Biochemist: An arginine on the target sits where a loop and two helices of our 64-residue minibinder converge. The target is a Rhodospirillales protein containing a histidine phosphotransferase ChpT C-terminal domain.

Its sequence is: MGSDHQNNTDTLMLAELLCARVCHDLAGPVGATAAGAELFQDLGGGDPETLAMVSTSAAGAAARLRLLRAALGPAASMPQGLSALRTMTEAHLNSLASTAAPTIACRWTDCPDQIDGPRARLLLNLMLLGRDALPRGGALDFALTDGWPTVIAHGEPAALTDDVRAALLTDTAPTGPKTAQATLTRMLAAEMGGRISVSVTARGLRLAAEACALGMI

The starting binder, our first lead, is: FQEFSPNQDIAWVLFLMEVSAAAKGDKEAQKKAAELFQKTLSKMSKKEREEVLQFNKEFLKQFR

Here is the predicted structure of the unmutated complex.
């Protein structure tokens, strides 16, 4: 825990909302997997189409869960390889693709081959916000600038809702799963001696972590 | 990044459901999640159980 103990009530509410986010994000694929497994057994265990459906939904649940565990769980104690981070991120985004929300293209620039646990975790949390900002798809660019993660979201639209933006940039209390994840992101940056900035640039919506300015606070 | 077996992942999700249910005061859901959690633990090796139990402890510690 990197947060001030004087905010224990807000911290407990954050944990509850993050648990709810994980459960909500997994309910669909877990439910589909369970229903498919029952159907597979009811049909005598030999139907290849039912088995394929179960395998696909289970893989989607696993991809979502792997990323949520890395983003919302404790930071890894060892440096993480860039290829593992890319694989996990892209599998997660691909598991979210649908007719209404097409696959999001990913570009990785200026990233070192090894990234420490806390920075990798912060990047994954910025990715979740970037994905939330692209309800109709688009692209996400990932970078580390002077060791600080940046995610740029490109799309029509590419925007954070006002409540998510407030939870990300201020001490506004979270009210739901998305604002809770934004609050966590702000707290993670603060634990590392940084802050989050949000700007609209010619390249898109920029979600960046940066070192706190000396002498201003 | 720590890799979990399928049973470890299920156990982690059931643990989170138990935490959420307790926070809402939903004792029925809390009891069901806890029962399924224990059933899932019984399917694991000793090493797998120890790993997921430790991960659950560390998950909560970061919010306290």
């Amino acid at each position: 825990m990197g947060s001030d103990h004087q905010n224990n009530t807000d911290t407990l509410m954050l944990a509850e909302l993050l648990c709810a986010r994980v459960c909500h994000d997994l309910a669909g694929p877990v439910g589909a997997t369970a229903a498919g497994a029952e159907l597979f057994q009811d049909l005598g265990g030999g139907d290849p189409e039912t088995l394929a459906m179960v395998s696909t939904s289970a893989a989607g649940a696993a991809a979502r869960l792997r990323l949520l565990r890395a983003a919302l769980g404790p930071a890894a104690s060892m440096p993480q390889g860039l290829s593992a981070l890319r694989t996990m991120t892209e599998a997660h985004l691909n598991s979210l693709a649908s007719t209404a929300a097409p696959t999001i293209a990913c570009r990785w620039t200026d990233c070192p081959d090894q990234i420490d646990g806390p920075r990798a975790r912060l990047l994954l949390n910025l990715m979740l916000l970037g994905r939330d900002a692209l309800p109709r798809g688009g692209a996400l660019d990932f970078a580390l600038t002077d060791g600080w993660p940046t995610v740029i979201a490109h799309g029509e639209p590419a925007a954070l809702t006002d409540d998510v933006r407030a939870a990300l940039l201020t001490d506004t209390a979270p009210t739901g799963p998305k604002t809770a994840q934004a609050t966590l992101t702000r707290m993670l940056a603060a634990e590392m001696g940084g802050r989050i900035s949000v700007s609209v640039t010619a390249r898109g919506l920029r979600l960046a972590a940066e070192a706190c300015a000396l002498g201003m606070i | 990044f720590q890799e979990f077996s399928p049973n470890q992942d299920i156990a982690w999700v059931l643990f989170l459901m138990e935490v959420s249910a307790a926070a809402k005061g939903d004792k029925e859901a809390q009891k069901k999640a806890a029962e399924l959690f224990q059933k899932t633990l019984s399917k694991m090796s000793k090493k797998e159980r120890e790993e997921v139990l430790q991960f659950n402890k560390e998950f909560l510690k970061q919010f306290r």

Structural biologist: That is target Arg69, which forms a salt bridge with binder Asp9. All structures and binding outcomes here come from computed models of the complex, not measurements.

Biochemist: The first round of binder mutations is Val19Ala+Phe59Tyr+Phe63Gln. How does it bind compared with the current lead?

Structural biologist: Far more weakly, by prediction, with no reliable placement. In the lead, Val19 touches target Cys19, Phe59 meets target Leu72, and Phe63 covers target Leu14, Ala15 and Leu18. Smaller or more polar side chains probably suit this greasy surface poorly.

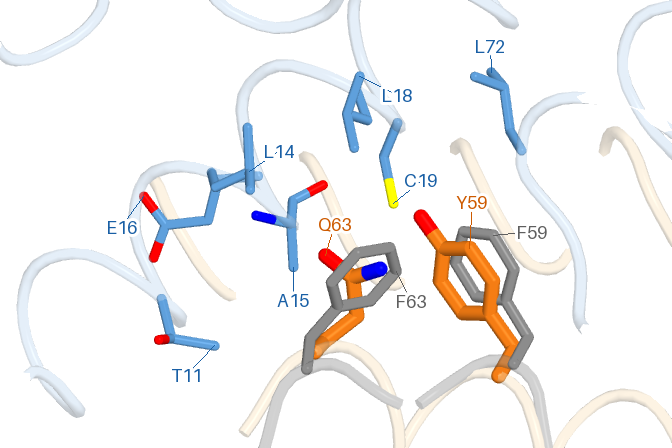
Phe63Gln and Phe59Tyr are overlaid on the earlier pose, with old side chains gray, new ones orange, and target residues, including Leu14, Leu18 and Leu72, blue. Dashes in these pictures mark polar contacts in a single prediction; the text goes by what most predictions agree on, which may be fewer bonds.

Biochemist: Is Ser20Lys+Phe59His+Phe63Arg a gain or a loss?

Structural biologist: A large predicted loss, without a dependable pose. Ser20 only grazes target Cys19, but both phenylalanines cover nonpolar surface, where burying polar or charged groups is probably costly.

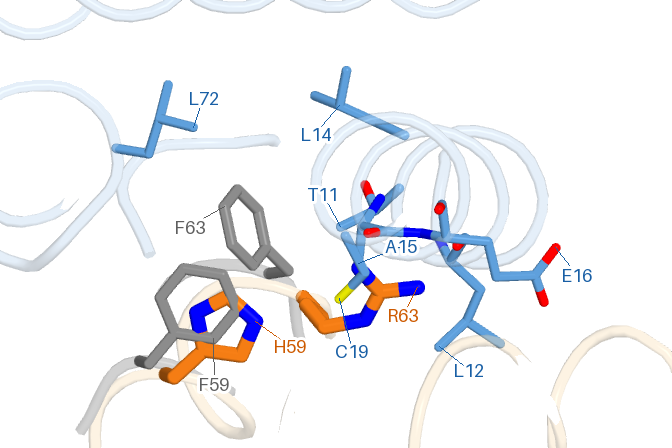
Phe63Arg and Phe59His are overlaid on the earlier pose near target Leu14, Ala15 and Leu72.

Biochemist: Does Glu3Arg+Asp9Gln+Lys61Met outperform the current lead?

Structural biologist: No, it is predicted to underperform badly, and its docking is uncertain. Glu3 and Asp9 pair with target Arg66 and Arg69, while Lys61 has no lasting contact. Losing both salt bridges and putting a positive charge near Arg66 may explain it.

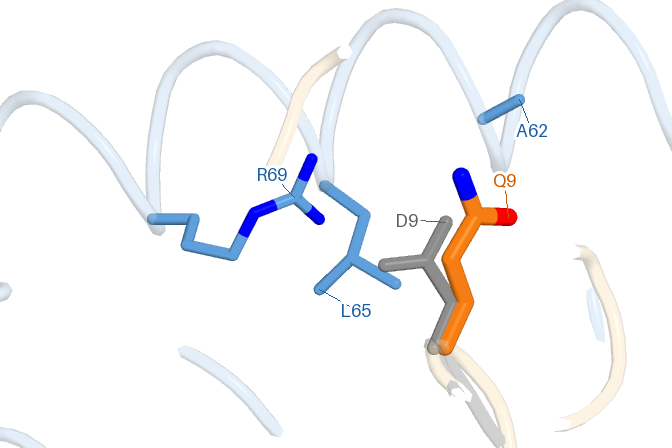
Asp9Gln is overlaid on the earlier pose beside target Leu65 and Arg69.

Biochemist: Does Ile10Ala+Leu16Ala+Val19Leu strengthen or weaken binding?

Structural biologist: It is predicted to strengthen it, and becomes the current lead. Ala16 keeps the contacts with target Cys19 and Val22, while Leu19 reaches beyond Cys19 to target Ala15 and Glu16. Position 10 stays off the interface. Binder Trp12, Ser20 and Phe59 gain target Val22, Ala20 and Ala15, respectively. Perhaps a smaller residue at 16 lets the helix settle closer, though the mutations' effects cannot be separated.

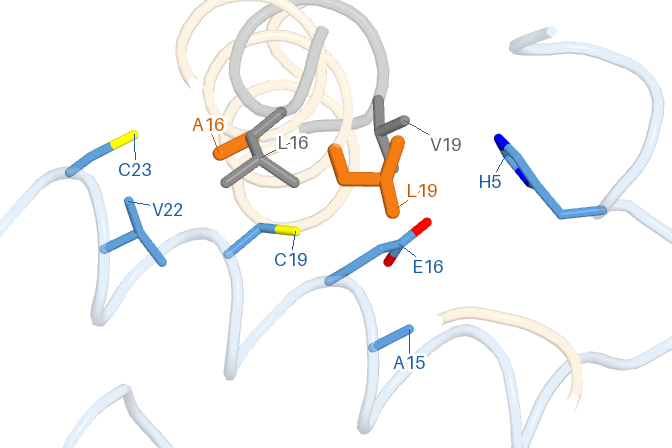
Leu16Ala and Val19Leu appear with target Ala15, Glu16, Cys19 and Val22.

Biochemist: Is Ala16Asp+Ser20Glu+Ala23Lys favorable?

Structural biologist: No, strongly unfavorable in the models, which find no convincing complex. Ala16 rests on target Cys19 and Val22, Ser20 on target Ala20, and Ala23 on target Glu16. Crowding charges into this close-fitting face probably outweighs any pairing the lysine could offer.

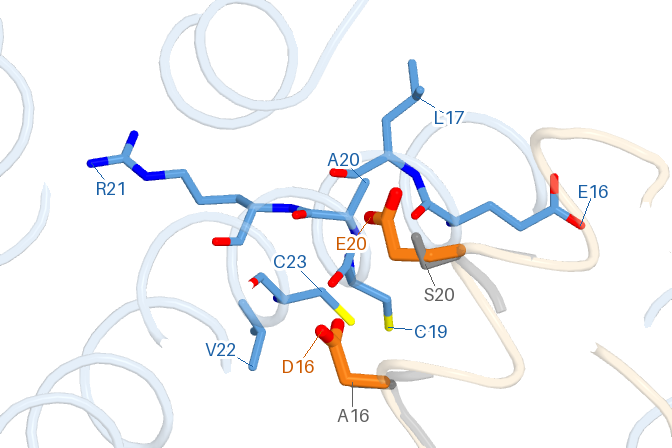
Ala16Asp and Ser20Glu are overlaid on the earlier pose near target Cys19, Ala20 and Val22.

Biochemist: How does Ala16Met+Leu19Tyr+Phe37Ile compare with the current lead?

Structural biologist: It is expected to bind far more weakly. Met16 still touches target Cys19 and Val22, but Tyr19 loses Cys19, and position 37 remains uninvolved. Binder Trp12 loses target Val22 and Leu68, and binder Met17 loses target Cys23. The added bulk may prop the helix away.

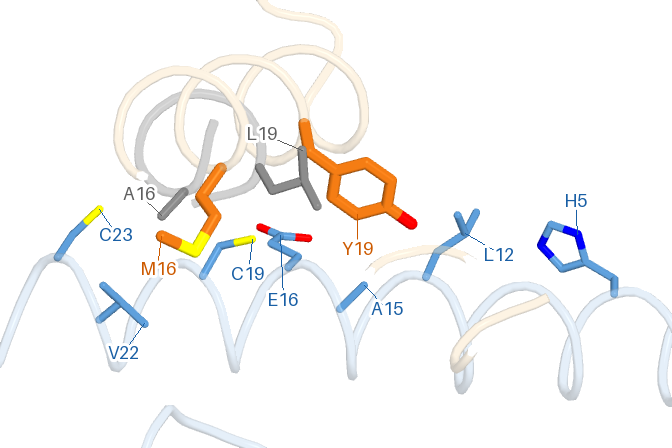
Leu19Tyr and Ala16Met appear with target Ala15, Glu16, Cys19 and Val22.

Biochemist: Is Ala23Asn a gain or a loss?

Structural biologist: A predicted gain, and it joins the current lead. Alanine merely rests against target Glu16, whereas asparagine also hydrogen-bonds to it and reaches target Leu17. This round isolates one mutation, and its short amide seems well matched to the acid.

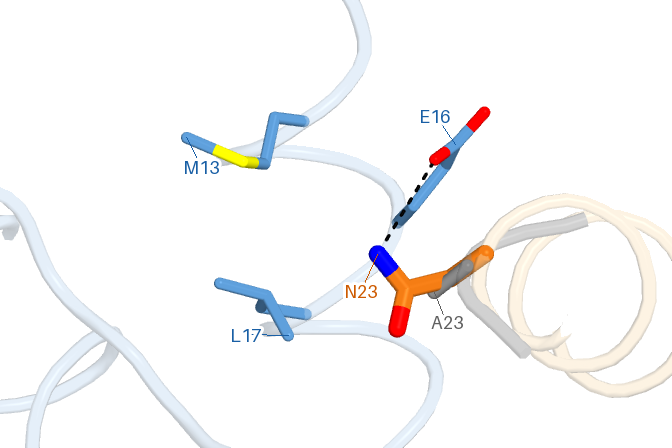
Ala23Asn appears with target Met13, Glu16 and Leu17.

Biochemist: Does Asp9Leu+Trp12Gly+Phe59Tyr outperform that lead?

Structural biologist: No, it falls far short in prediction, with no trustworthy pose. It removes the acid that pairs with target Arg69 and the ring covering target Val22, Leu65, Leu68 and Arg69. Glycine may also loosen the helix, while Tyr59 adds a hydroxyl where phenylalanine meets target Ala15, Cys19 and Leu72.

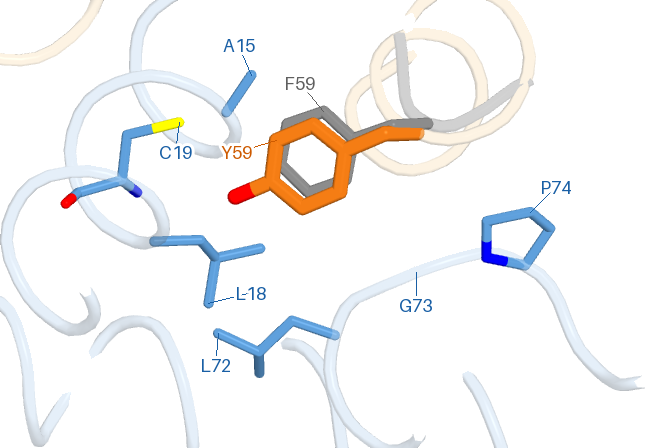
Phe59Tyr is overlaid on the earlier pose near target Ala15, Cys19 and Leu72.

Biochemist: Does Asp9Asn+Asn23Gln+Gln62Ser strengthen or weaken binding?

Structural biologist: It is predicted to weaken it greatly. Asn9 trades the salt bridge with target Arg69 for a hydrogen bond, and Gln23 keeps its packing but loses the hydrogen bond to target Glu16. Ser62 seems too short for glutamine's bonds to target Arg121 and the Leu72 backbone. Binder Phe1 also loses target Ala84.

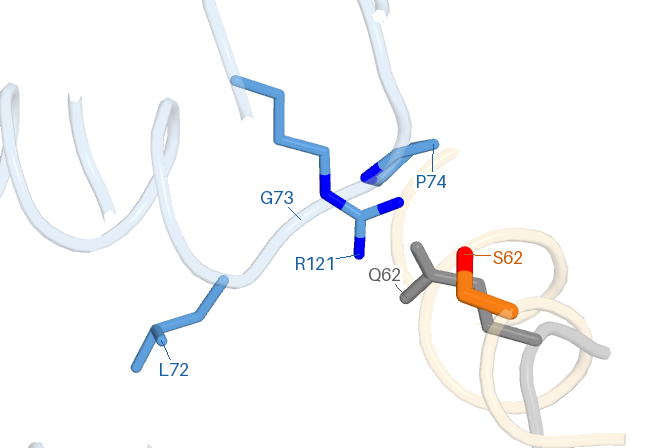
Gln62Ser appears with target Leu72 and Arg121.

Biochemist: Is Trp12Phe+Met17Glu+Ala22Arg favorable?

Structural biologist: Yes, favorable by prediction, and it becomes the current lead. Ala22 hardly reaches target Glu16, but Arg22 forms a salt bridge with it and lies against target Leu12. Phe12 keeps target Val22, Leu65 and Arg69 while giving up Leu68, and Glu17 touches target Cys23 as methionine does. The salt bridge plausibly helps, but is not tested alone.

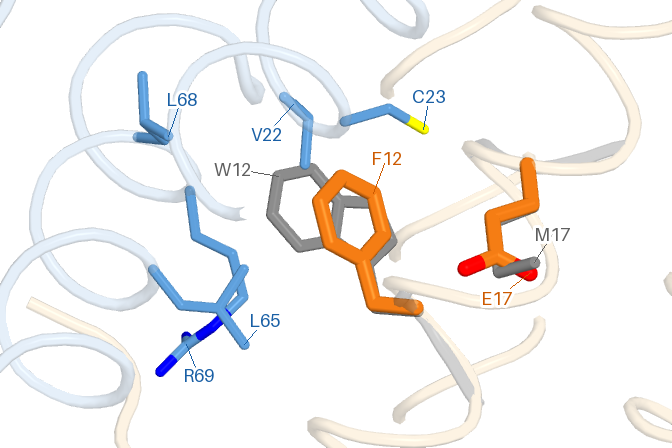
Trp12Phe and Met17Glu appear with target Val22, Cys23, Leu65 and Arg69.

Biochemist: How does Glu58Asp bind by comparison?

Structural biologist: About as the current lead does in the models, so it is not kept. Either acid touches target Pro74, suggesting that the length difference matters little.

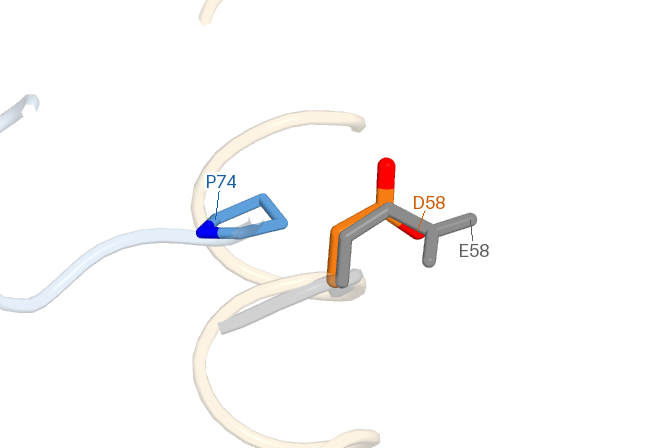
Glu58Asp appears beside target Pro74.

Biochemist: Is Asp9Asn+Glu17Gln+Glu18Ala a gain or a loss?

Structural biologist: A predicted wash, so the lead stands. Asn9 hydrogen-bonds to target Arg69 in place of the salt bridge, Gln17 retains target Cys23, and position 18 has no stable contact either way. Binder Phe63 gains a backbone hydrogen bond to target Thr11, while binder Gln2 loses one to Arg69 and Phe12 loses target Val22 and Leu65. Since Asn9 is tolerated here, its earlier companions, Asn23Gln and Gln62Ser, look more suspect.

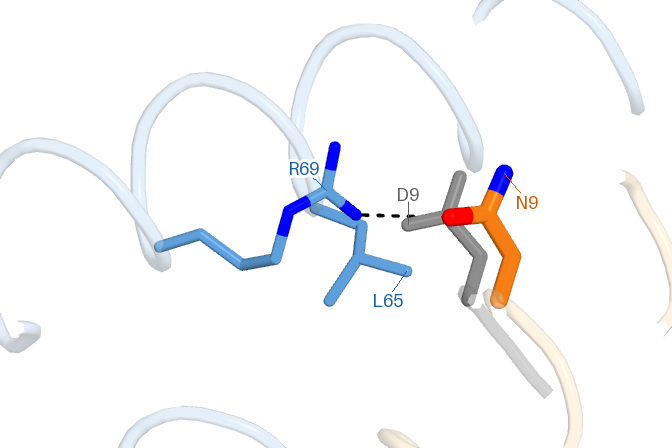
Asp9Asn appears with target Leu65 and Arg69.

Biochemist: Does Phe4Met+Phe12Ala+Gln62Leu outperform the current lead?

Structural biologist: No, its computed performance is far worse, and its placement is unresolved. Both phenylalanines lie against target Arg69, so that side chain probably loses cover. Leucine also cannot make Gln62's hydrogen bonds to target Leu72 and Arg121.

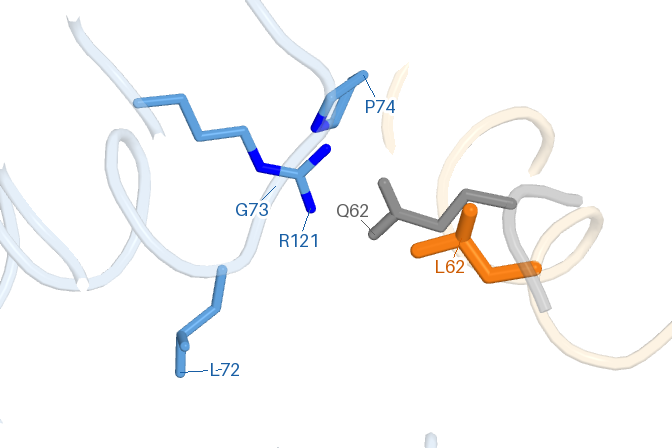
Gln62Leu is overlaid on the earlier pose near target Leu72 and Arg121.

Biochemist: Does Phe1Glu+Phe12Arg+Phe55Met strengthen or weaken binding?

Structural biologist: It is predicted to weaken it sharply, leaving no credible pose. Phe1 nestles among target Ala70, Gln80, Ala84, Leu85, Met88 and Leu124, a largely nonpolar pocket unlikely to welcome glutamate. Binder Arg12 may repel target Arg69, and Met55 removes a ring lying over target Arg69, Gly73 and Pro74.

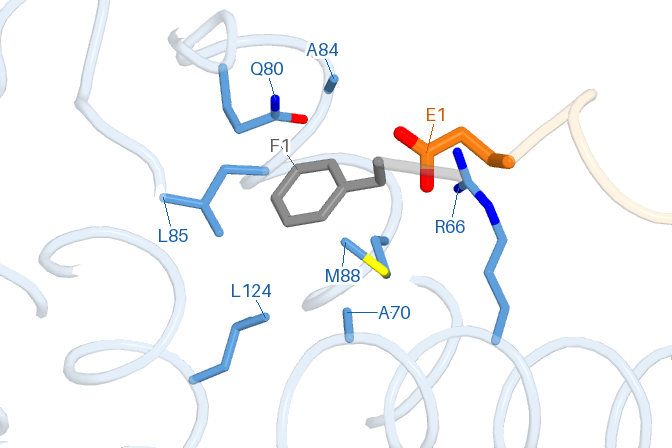
Phe1Glu is overlaid on the earlier pose among target Ala70, Leu85, Met88 and Leu124.

Biochemist: Is Asp9Gln+Ser20His+Asn23Lys favorable?

Structural biologist: No, it is predicted to be very unfavorable, and its new contacts are uncertain. It replaces the acid paired with target Arg69 and the amide bonded to target Glu16. Histidine may also be too bulky where serine meets target Ala20.

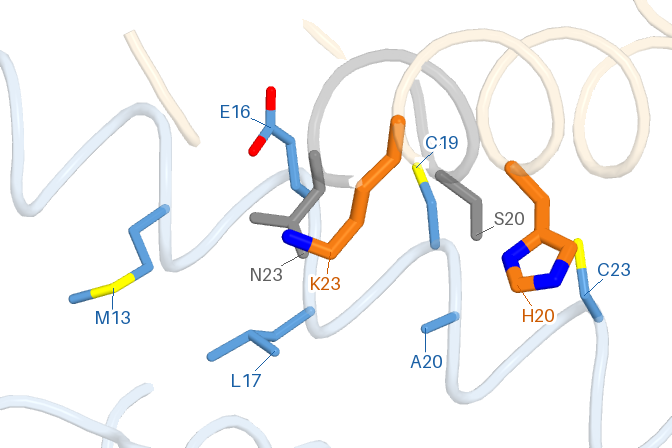
Asn23Lys and Ser20His appear with target Glu16, Leu17 and Ala20.

Biochemist: How does Leu60Phe compare with the current lead?

Structural biologist: Its modelled binding is weaker, so leucine stays. Leu60 only brushes target Leu12 and Ala15. Phenylalanine settles against Leu12, and binder Phe63 gains a backbone hydrogen bond to target Thr11, so the contacts do not explain the loss.

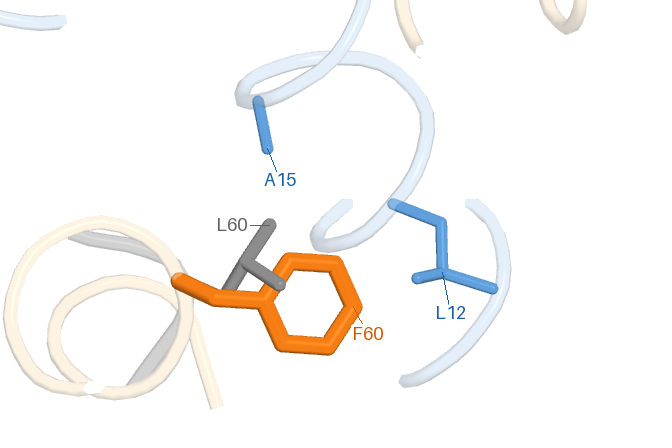
Leu60Phe appears with target Leu12 and Ala15.

Biochemist: Is Glu3Asp a gain or a loss?

Structural biologist: Seemingly neither, by prediction, and the lead is unchanged. Both acids form a salt bridge with target Arg66, so charge probably matters more than length.

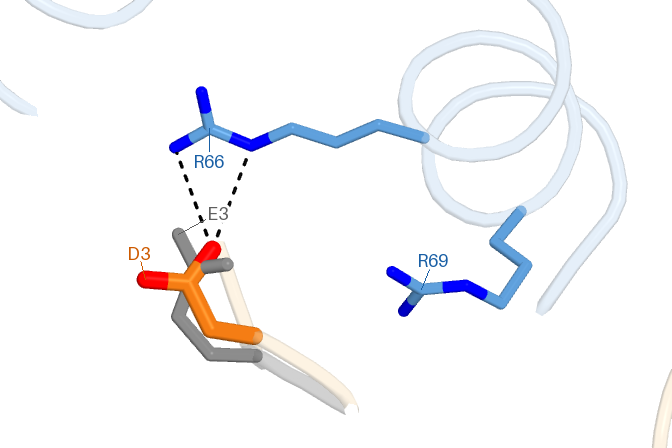
Glu3Asp appears with target Arg66 and Arg69.

Biochemist: Which design comes out best overall?

Structural biologist: The one carrying Ile10Ala+Trp12Phe+Leu16Ala+Met17Glu+Val19Leu+Ala22Arg+Ala23Asn. It is predicted to bind far better than the start, with a confidently modelled interface.

Its sequence is: FQEFSPNQDAAFVLFAEELSARNKGDKEAQKKAAELFQKTLSKMSKKEREEVLQFNKEFLKQFR

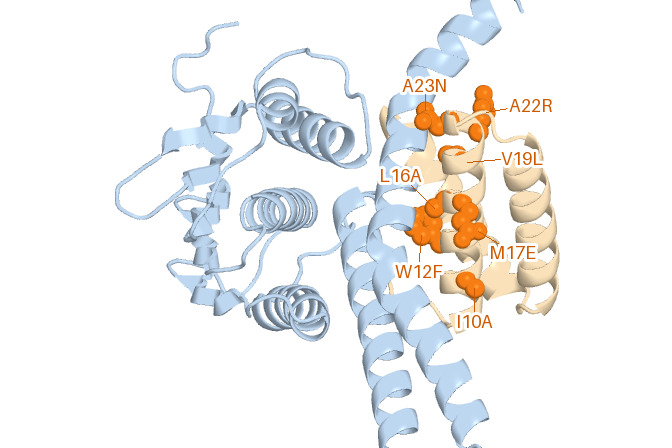
The whole final complex shows the target in pale blue and the binder in pale orange, with side chains that differ from the start as orange spheres.

Biochemist: What does this target want from a binder?

Structural biologist: The predictions favor aromatic anchors: binder Phe1 in the nonpolar pocket, Phe4, Phe12 and Phe55 around target Arg69, and Phe59 and Phe63 on the greasy surface around target Ala15. Along the binder's first helix, they favor small residues at 16 and 20, with leucine at 19.

The favored polar partners are an acid at 3 for target Arg66, aspartate or perhaps asparagine at 9 for target Arg69, Arg22 and Asn23 for target Glu16, and Gln62 for target Leu72 and Arg121. Only Asn23 shows a gain on its own, and most other preferences are inferred from grouped mutations. With that caution, the predictions argue against stripping the rings or making them polar, adding bulk or charge at 16 and 20, reversing the charge at 3, and giving up the hydrogen bonds at 23 and 62.